# Nanobody design trials against ClpS

The target was ClpS from the Bacteroidota/Chlorobiota group, an adaptor that delivers substrates to the ATP-dependent Clp protease. The site comprised two helical stretches and adjoining loops, with a mix of acidic, polar and hydrophobic side chains.

Target sequence: MVKEKTRPSDKGQQLSSENKDLVVHNDDFNTFDFVIKTLIEVCNHEPEQAEQCTLIIHHNGKCVVRTGDYSTLEPMYREILNRGITATIE

Starting nanobody (VHH): EVQLVESGGGVVQPGGSLRLSCAASGFTFSSYLMYWYRQAAGIERELIASIYSLGATYYVDSVKGRFTISRDNSENTMYLQMNSLRAEDTGLYYCAAGRGFGRPDAEYWGQGTLVTVSS

Here is the predicted structure of the unmutated complex.
């Protein structure tokens, strides 16, 4: 029978739990410090985390800097792009 | 004037240890990514390790677990502790420094210190 299904959505607070990756890619234009500052300010990294991620991007070409649903990652992604850093949501 | 001066190279038997130093001057040391590269005869210079301001490190697989990079920002000095040395580690070891985010490519280079691992 049709049961009242609004409770699952009410209960779950409509969490979008799809786990996406916000990935930053290296480029030949930015400095190490600029990327680190961006990760701290935009992705809420601790300084040591931002430093390690930036070093991984530098040597390996890319690093996942945050995970979350699209609605959470999209504002971060847009701001990273606005700063001239190459990023993708994957 | 920027200078990077390596020291501590020498001749050592396989399984031995050496500690290299790189003294830096002429730039704000703590704001630079520091690298060790090495070059064996007839081979292109290769990155072996790097270290940034707060101590984030990167190592190539061939040296992981045997080499330890470190830095002392108050002394403007970087170090490479090399343990369990092998004949394949023989080469000229360069200190390098850079700020660019792109592929590893240093702005400044030292002249190198020679490490020879032989029986």
């Amino acid at each position: 029978m049709v049961k009242e299904k609004t409770r699952p959505s009410d209960k779950g607070q409509q969490l979008s739990s799809e786990n996406k990756d916000l990935v930053v890619h290296n480029d030949d234009f930015n400095t190490f410090d600029f990327v680190i500052k961006t990760l701290i300010e935009v992705c809420n990294h601790e300084p040591e985390q931002a430093e390690q991620c930036t070093l991984i991007i530098h040597h390996n070409g890319k690093c996942v800097v945050r995970t979350g649903d699209y609605s959470t990652l999209e504002p971060m992604y847009r701001e990273i792009l606005n700063r001239g850093i190459t990023a993708t949501i994957e | 004037e920027v200078q990077l001066v390596e020291s501590g190279g020498g001749v050592v038997q396989p399984g031995g240890s050496l500690r290299l130093s790189c003294a830096a001057s002429g730039f704000t040391f703590s704001s630079y990514l520091m690298y060790w590269y090495r070059q064996a005869a007839g081979i292109e210079r290769e990155l072996i390790a790097s270290i940034y301001s707060l101590g984030a490190t990167y190592y190539v697989d061939s040296v992981k677990g045997r080499f330890t990079i470190s830095r002392d920002n108050s002394e403007n000095t970087m170090y490479l502790q090399m343990n369990s040395l092998r004949a394949e580690d023989t080469g000229l070891y360069y200190c390098a420094a850079g700020r660019g985010f792109g592929r590893p490519d240093a702005e400044y280079w030292g002249q190198g210190t020679l490490v020879t691992v032989s029986s």

Residues are numbered sequentially along each chain, not by an antibody scheme. All structures and outcomes were computed, not measured, with each effect judged by comparing predicted interfaces.

In the starting design, the binder's CDR2 lay along the target helix bearing Glu51 and Leu55, and CDR1 met target Phe32 and His58. CDR3 followed the target loop from Asn26 to Thr31. Each trial altered the running best, initially this design, and was compared with it.

## 1. A56H

A56H in CDR2 made the design less likely to bind, by the model. Alanine had rested against target Glu51 and Gln52. Histidine kept those contacts and added hydrogen bonds to Glu51 and the Glu48 backbone, but binder Leu47 left target His59 and binder Tyr58 left target Leu55. The larger ring may have eased that face of the nanobody away.

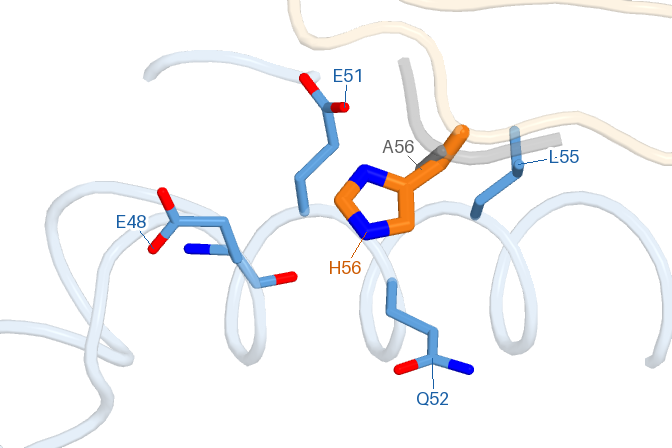
A56H beside target Glu48, Glu51 and Gln52, with the old side chain gray, the new one orange and target residues blue. Throughout, dashed lines are the polar contacts of just the one model drawn; the description keeps to bonds found in a majority of the models.

## 2. Y52I, L54R, Y58S

With the CDR2 changes Y52I, L54R and Y58S, predicted binding became far less likely. Binder Tyr52 had covered target Phe32 and Ile36 and hydrogen-bonded to Asp33, while binder Leu54 and Tyr58 had lain along the helix. The variant could not be placed reliably, so its contacts and each change's share of the loss were unknown.

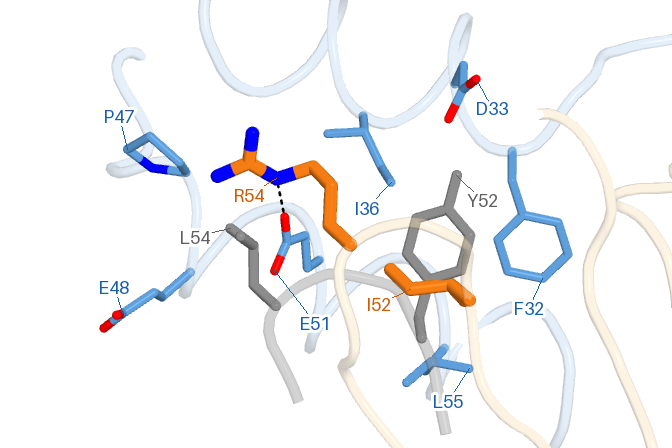
Y52I and L54R with target Phe32, Asp33, Ile36, Pro47 and Glu51.

## 3. Y52R, L54R, F101V

The model found Y52R, L54R and F101V together far less likely to bind. In CDR3, Phe101 had nestled among target residues including Asn26, Val35 and Ile57. No dependable complex emerged, which suggested that arginines near an acidic surface could not make up for the hydrophobic contact removed.

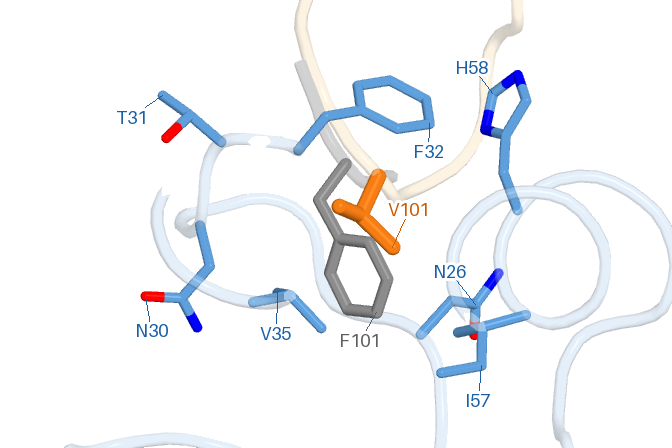
F101V among target Asn26, Asn30, Val35, Ile57 and His58.

## 4. L54N

L54N alone left the design far less likely to bind in the prediction. Leucine had leaned on target Pro47 and Glu51, whereas the asparagine variant had no trustworthy placement. Asparagine is similar in size but polar, so leucine's nonpolar surface probably mattered.

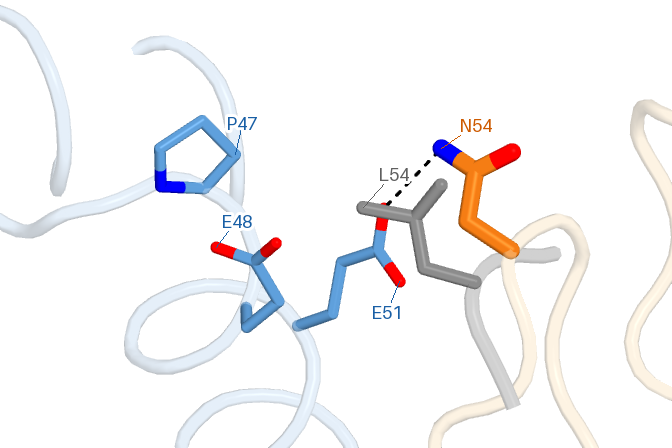
L54N next to target Pro47, Glu48 and Glu51.

## 5. A56K

A56K lowered the modelled likelihood of binding. Lysine reached target Glu48, but the backbone hydrogen bond that alanine had made to Glu51 disappeared, and binder Tyr58 again left target Leu55. A complementary charge apparently did not offset the added bulk.

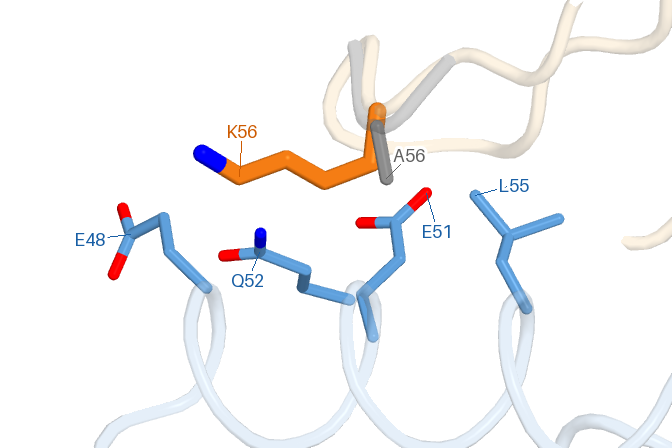
A56K with target Glu48, Glu51, Gln52 and Leu55.

## 6. L54G, A56G, G102L

Combining L54G and A56G in CDR2 with G102L in CDR3 made binding less likely, by the model. The glycines gave up side-chain contact with target Pro47, Glu51 and Gln52. CDR3 seemed to slip by one residue: Leu102 met target Asn26, Val35 and Ile57, as Phe101 had, and the backbone bond to target Phe32 passed from binder Arg99 to Gly100. Either disturbance could have been responsible.

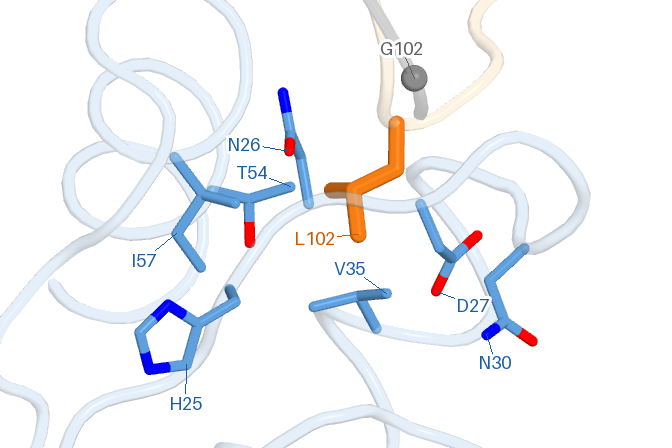
G102L among target Asn26, Asp27, Asn30, Val35 and Ile57.

## 7. F101L

F101L made the design more likely to bind, by the model, and was carried forward. Leucine touched fewer target residues than phenylalanine, but retained Asn26, Val35 and Ile57, along with the hydrogen bonds from its backbone to Asn30 and His58. Binder Tyr58 gained a hydrogen bond to target Asn60, and the binder's Arg103 backbone gained one to target Asp28, while contacts around target His58 were reshuffled. The smaller hydrophobic side chain may have let the loop settle differently.

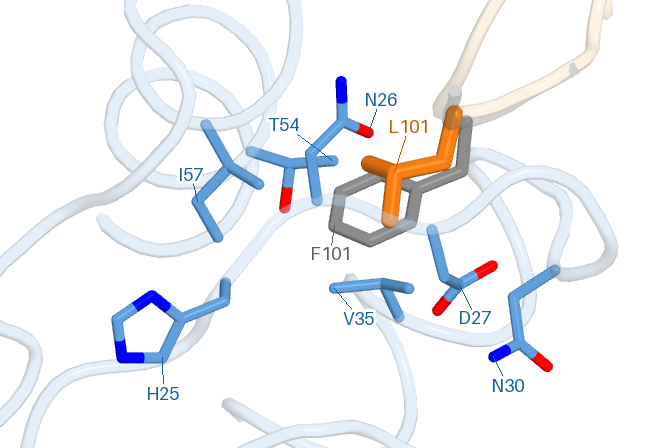
F101L with target Asn26, Asn30, Val35, Thr54 and Ile57.

## 8. G98S

After G98S in CDR3, predicted binding was about as likely as before, and the change was not kept. Glycine had made no lasting contact, and serine only grazed target Phe32. Gains and losses elsewhere seemed to cancel, with binder Arg103, for example, trading target Asp28 for the His59 backbone.

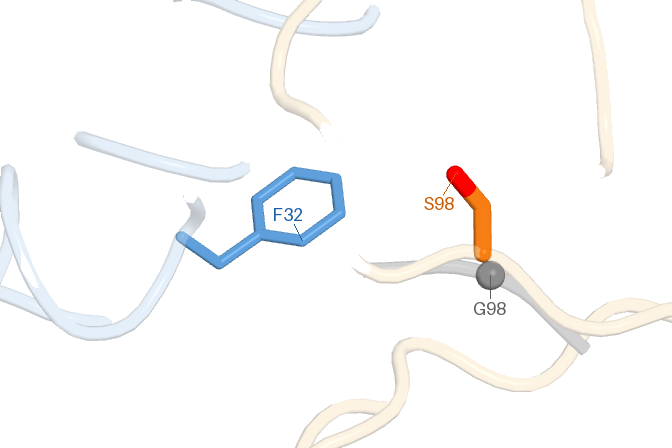
G98S near target Phe32.

## 9. L54P, G102L, D105E

The variant carrying L54P, G102L and D105E was far less likely to bind, according to the model. Pro54 lost leucine's hold on target Pro47 and Glu51, and binder Gly55 and Ala56 also lost their backbone bonds to that glutamate, although binder Ser53 gained a bond to it. In CDR3, Leu102 met target Asp28 instead of bonding to Asp27, and Glu105 lacked aspartate's contact with target His58. Proline, which has no backbone NH, plausibly disrupted the CDR2 turn, but it was not tested alone.

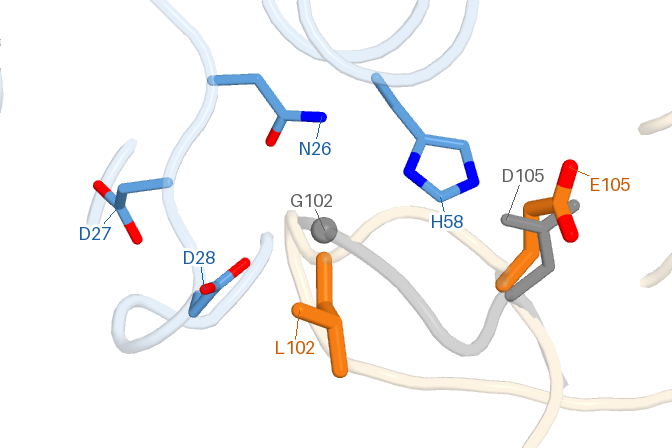
G102L and D105E with target Asn26, Asp27, Asp28 and His58.

## 10. R99P

Binding was predicted to be less likely with R99P in CDR3. Arginine's backbone had hydrogen-bonded to that of target Phe32, whereas proline made no persistent contact. Binder Leu101 also lost target Asn26, Asn30 and Ile57. Proline's constrained backbone probably interfered with the pairing of the two chains.

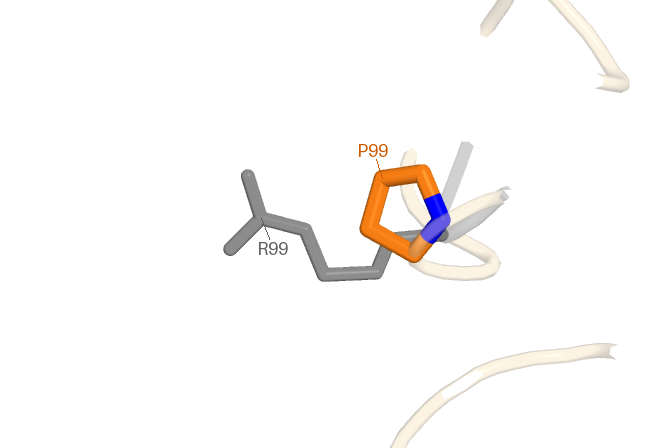
R99P, with the old binder laid onto the new pose and no target residue close enough to draw.

## 11. L54Y

The model rated L54Y less likely to bind. Tyrosine preserved both the backbone bond and the contact with target Glu51, but lost Pro47. A branched aliphatic side chain seemed to fit this spot better than a long aromatic one.

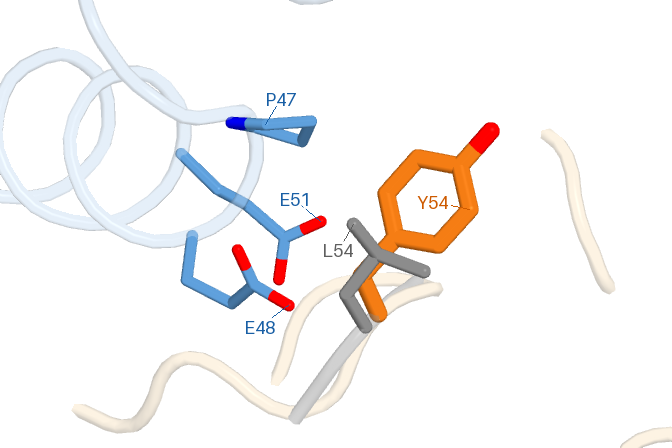
L54Y beside target Pro47, Glu48 and Glu51.

## 12. A56S, E107D

A56S with E107D left the modelled likelihood of binding essentially unchanged, so the running best stood. Serine kept alanine's contacts and added a hydrogen bond to target Glu51, while binder Thr57 lost its backbone bond to target Gln52, perhaps an even trade. Neither acid at CDR3 position 107 engaged the target consistently.

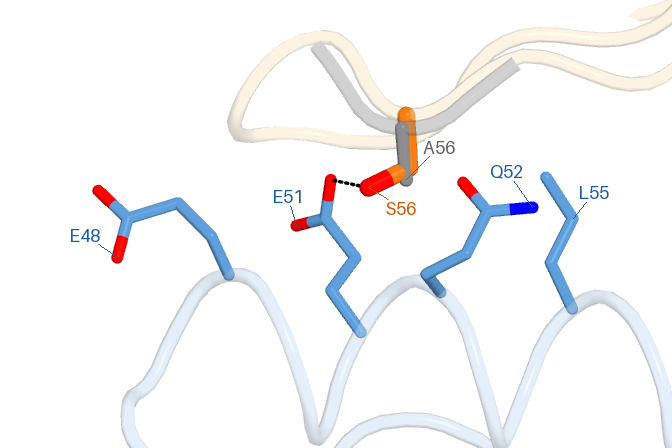
A56S with target Glu48, Glu51, Gln52 and Leu55.

## 13. A56Y

A56Y made binding far less likely in the model. Tyrosine added contact with target Leu55 and a hydrogen bond to Gln52. However, binder Tyr35 and Leu47 came away from target His59, and binder Gly55 lost its bond to target Glu51. As with histidine and lysine, a large residue here appeared to gain local contacts at the expense of the wider fit.

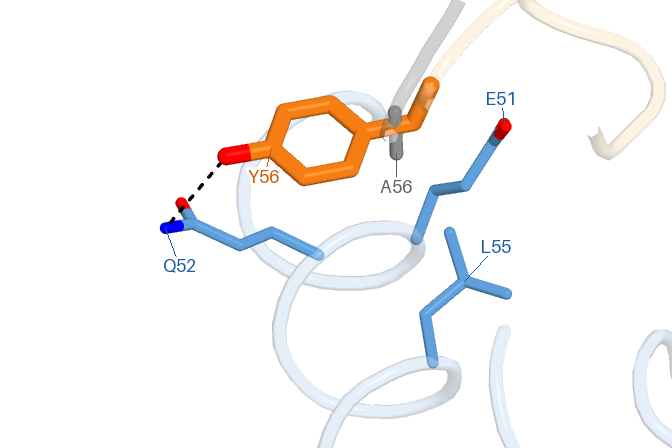
A56Y against target Glu51, Gln52 and Leu55.

## 14. G100R, R103S

The CDR3 pair G100R and R103S was more likely to bind, by the model, and joined F101L in the running best. Where glycine had only brushed the target, Arg100 hydrogen-bonded to the backbone of target Phe29. Ser103 gave up the bond to target Asp28 and made only faint contact with His58. Target Leu55 now met binder Tyr52 instead of Tyr58. The new bond may have helped, but the trial did not separate the two changes.

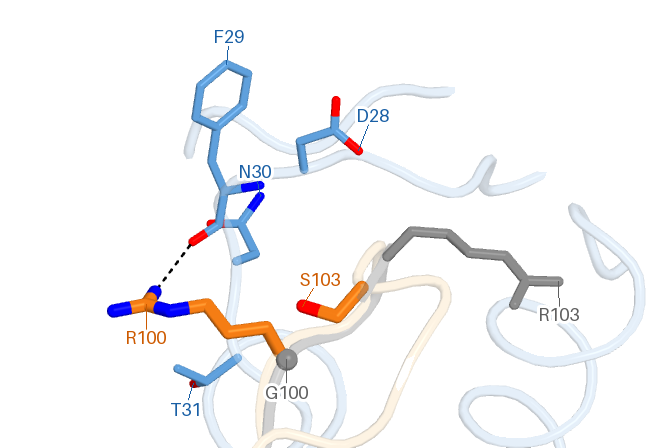
G100R and R103S with target Asp28, Phe29, Asn30 and Thr31.

## 15. T57A

T57A in CDR2 made no clear difference to the predicted likelihood of binding and was set aside. Threonine's backbone bond to target Gln52 gave way to glancing contact with Gln52 and Leu55, and binder Leu101 lost target Val35. That bond therefore looked dispensable.

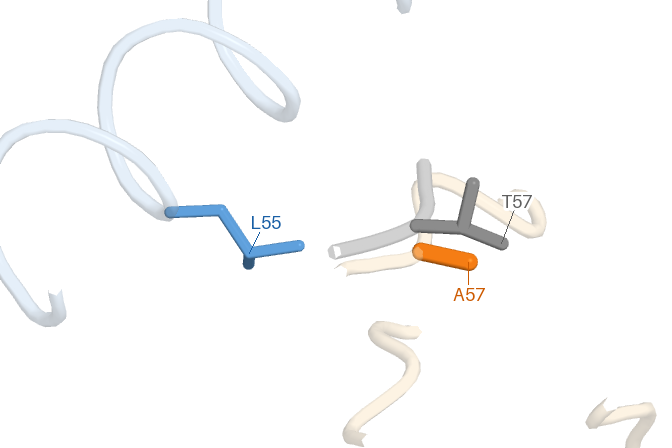
T57A near target Leu55.

## 16. R100G, L101F

Restoring two starting residues through R100G and L101F gave a design about equally likely to bind, by the model, and the running best was retained. Gly100 lost the bond to target Phe29, while Phe101 spread onto target Thr31 and Thr54, possibly compensating. This variant differed from the start only by R103S, which hinted that Ser103 contributed and that neither Arg100 nor Leu101 was essential.

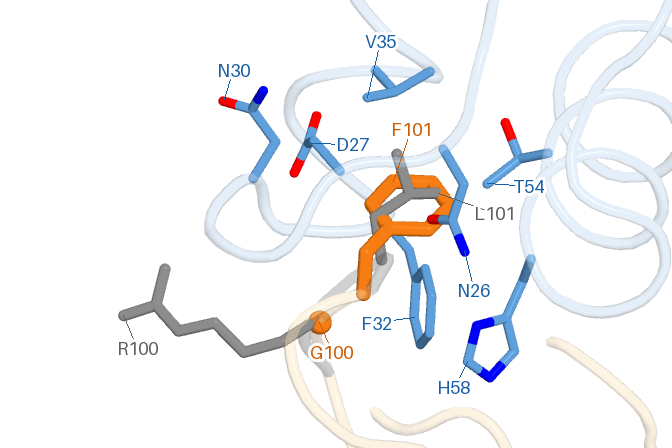
R100G and L101F with target Asn26, Asn30, Phe32, Val35 and His58.

## 17. A56S, T57A, G98S

Together, A56S, T57A and G98S raised the modelled likelihood of binding, and all were carried forward. Ser56 added a side-chain hydrogen bond to target Glu51, Ala57 dropped the bond to target Gln52, and Ser98 stayed at the fringe of target Phe32. Binder Arg99 and Arg100 gained contact with target Thr31, while Leu101 lost target Ile57. Each change had appeared earlier in a neutral trial, so the benefit may have depended on their combination or on the altered CDR3. The contacts did not settle which.

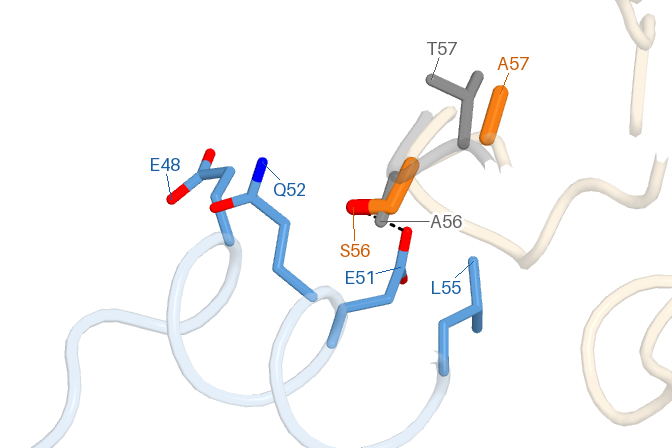
A56S and T57A with target Glu48, Glu51, Gln52 and Leu55.

## 18. L33S, S50Y, Y52E

L33S in CDR1, with S50Y and Y52E in CDR2, was predicted to be far less likely to bind. Binder Leu33 and Tyr52 had covered target Phe32 and Leu55, and binder Ser50 had hydrogen-bonded to target His59. The model found no convincing arrangement for the variant. Lost hydrophobic cover, crowding at position 50 and repulsion from target Asp33 and Glu51 were all possible causes.

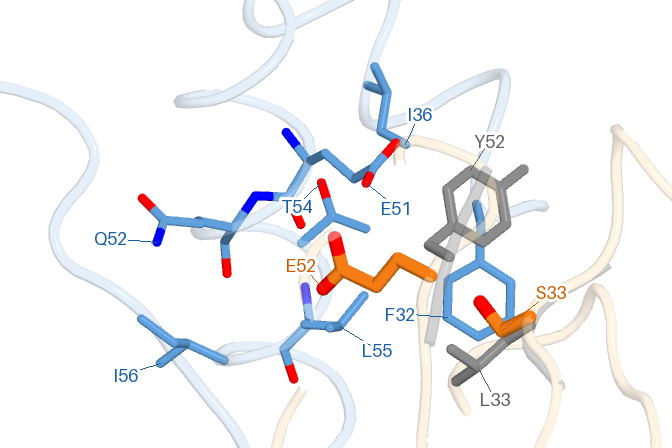
Y52E and L33S, with the variant laid onto the earlier design's pose, near target Phe32, Ile36, Glu51 and Leu55.

## The final design

The overall best came from trial 17 and carried A56S, T57A, G98S, G100R, F101L and R103S. By the model, it was far more likely to bind than the starting design, and its interface was predicted with confidence.

Final sequence: EVQLVESGGGVVQPGGSLRLSCAASGFTFSSYLMYWYRQAAGIERELIASIYSLGSAYYVDSVKGRFTISRDNSENTMYLQMNSLRAEDTGLYYCAASRRLGSPDAEYWGQGTLVTVSS

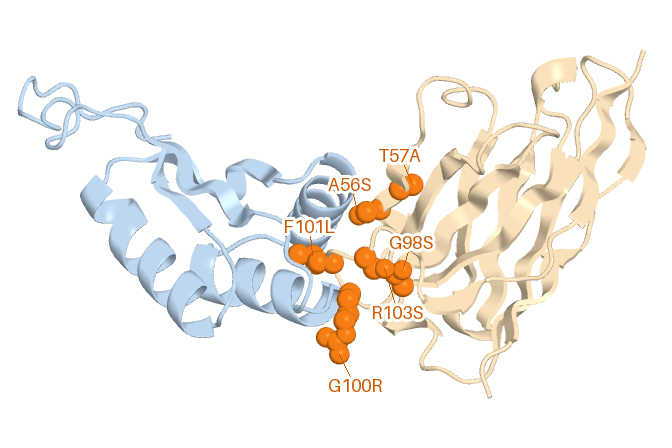
The whole final complex, with the target pale blue, the binder pale orange and side chains that differ from the start as orange spheres.

## What ClpS wanted from a binder

In CDR2, the predictions favored a turn at positions 54 to 56 whose backbone hydrogen-bonded to target Glu51. They preferred leucine at 54, against target Pro47, and a small residue at 56, either alanine or serine. Binder Leu33 and Tyr52 gave hydrophobic cover to target Phe32 and Leu55, while binder Tyr35 and Ser50 offered hydroxyl groups to target His58 and His59, although none of these binder residues was changed alone.

In CDR3, the predictions favored backbone pairing with target Asp27, Asn30 and Phe32, and a sizeable hydrophobic residue, leucine or phenylalanine, at binder position 101 beside target Val35. Binder Arg100 and Ser103 were favored as a pair, as were Ser56, Ala57 and Ser98 as a group.

The predictions argued against bulky residues at binder position 56, asparagine or tyrosine at 54, proline at 99 and the combinations that replaced Tyr52. Extra local contacts did not improve predicted binding when the surrounding interface loosened to accommodate them.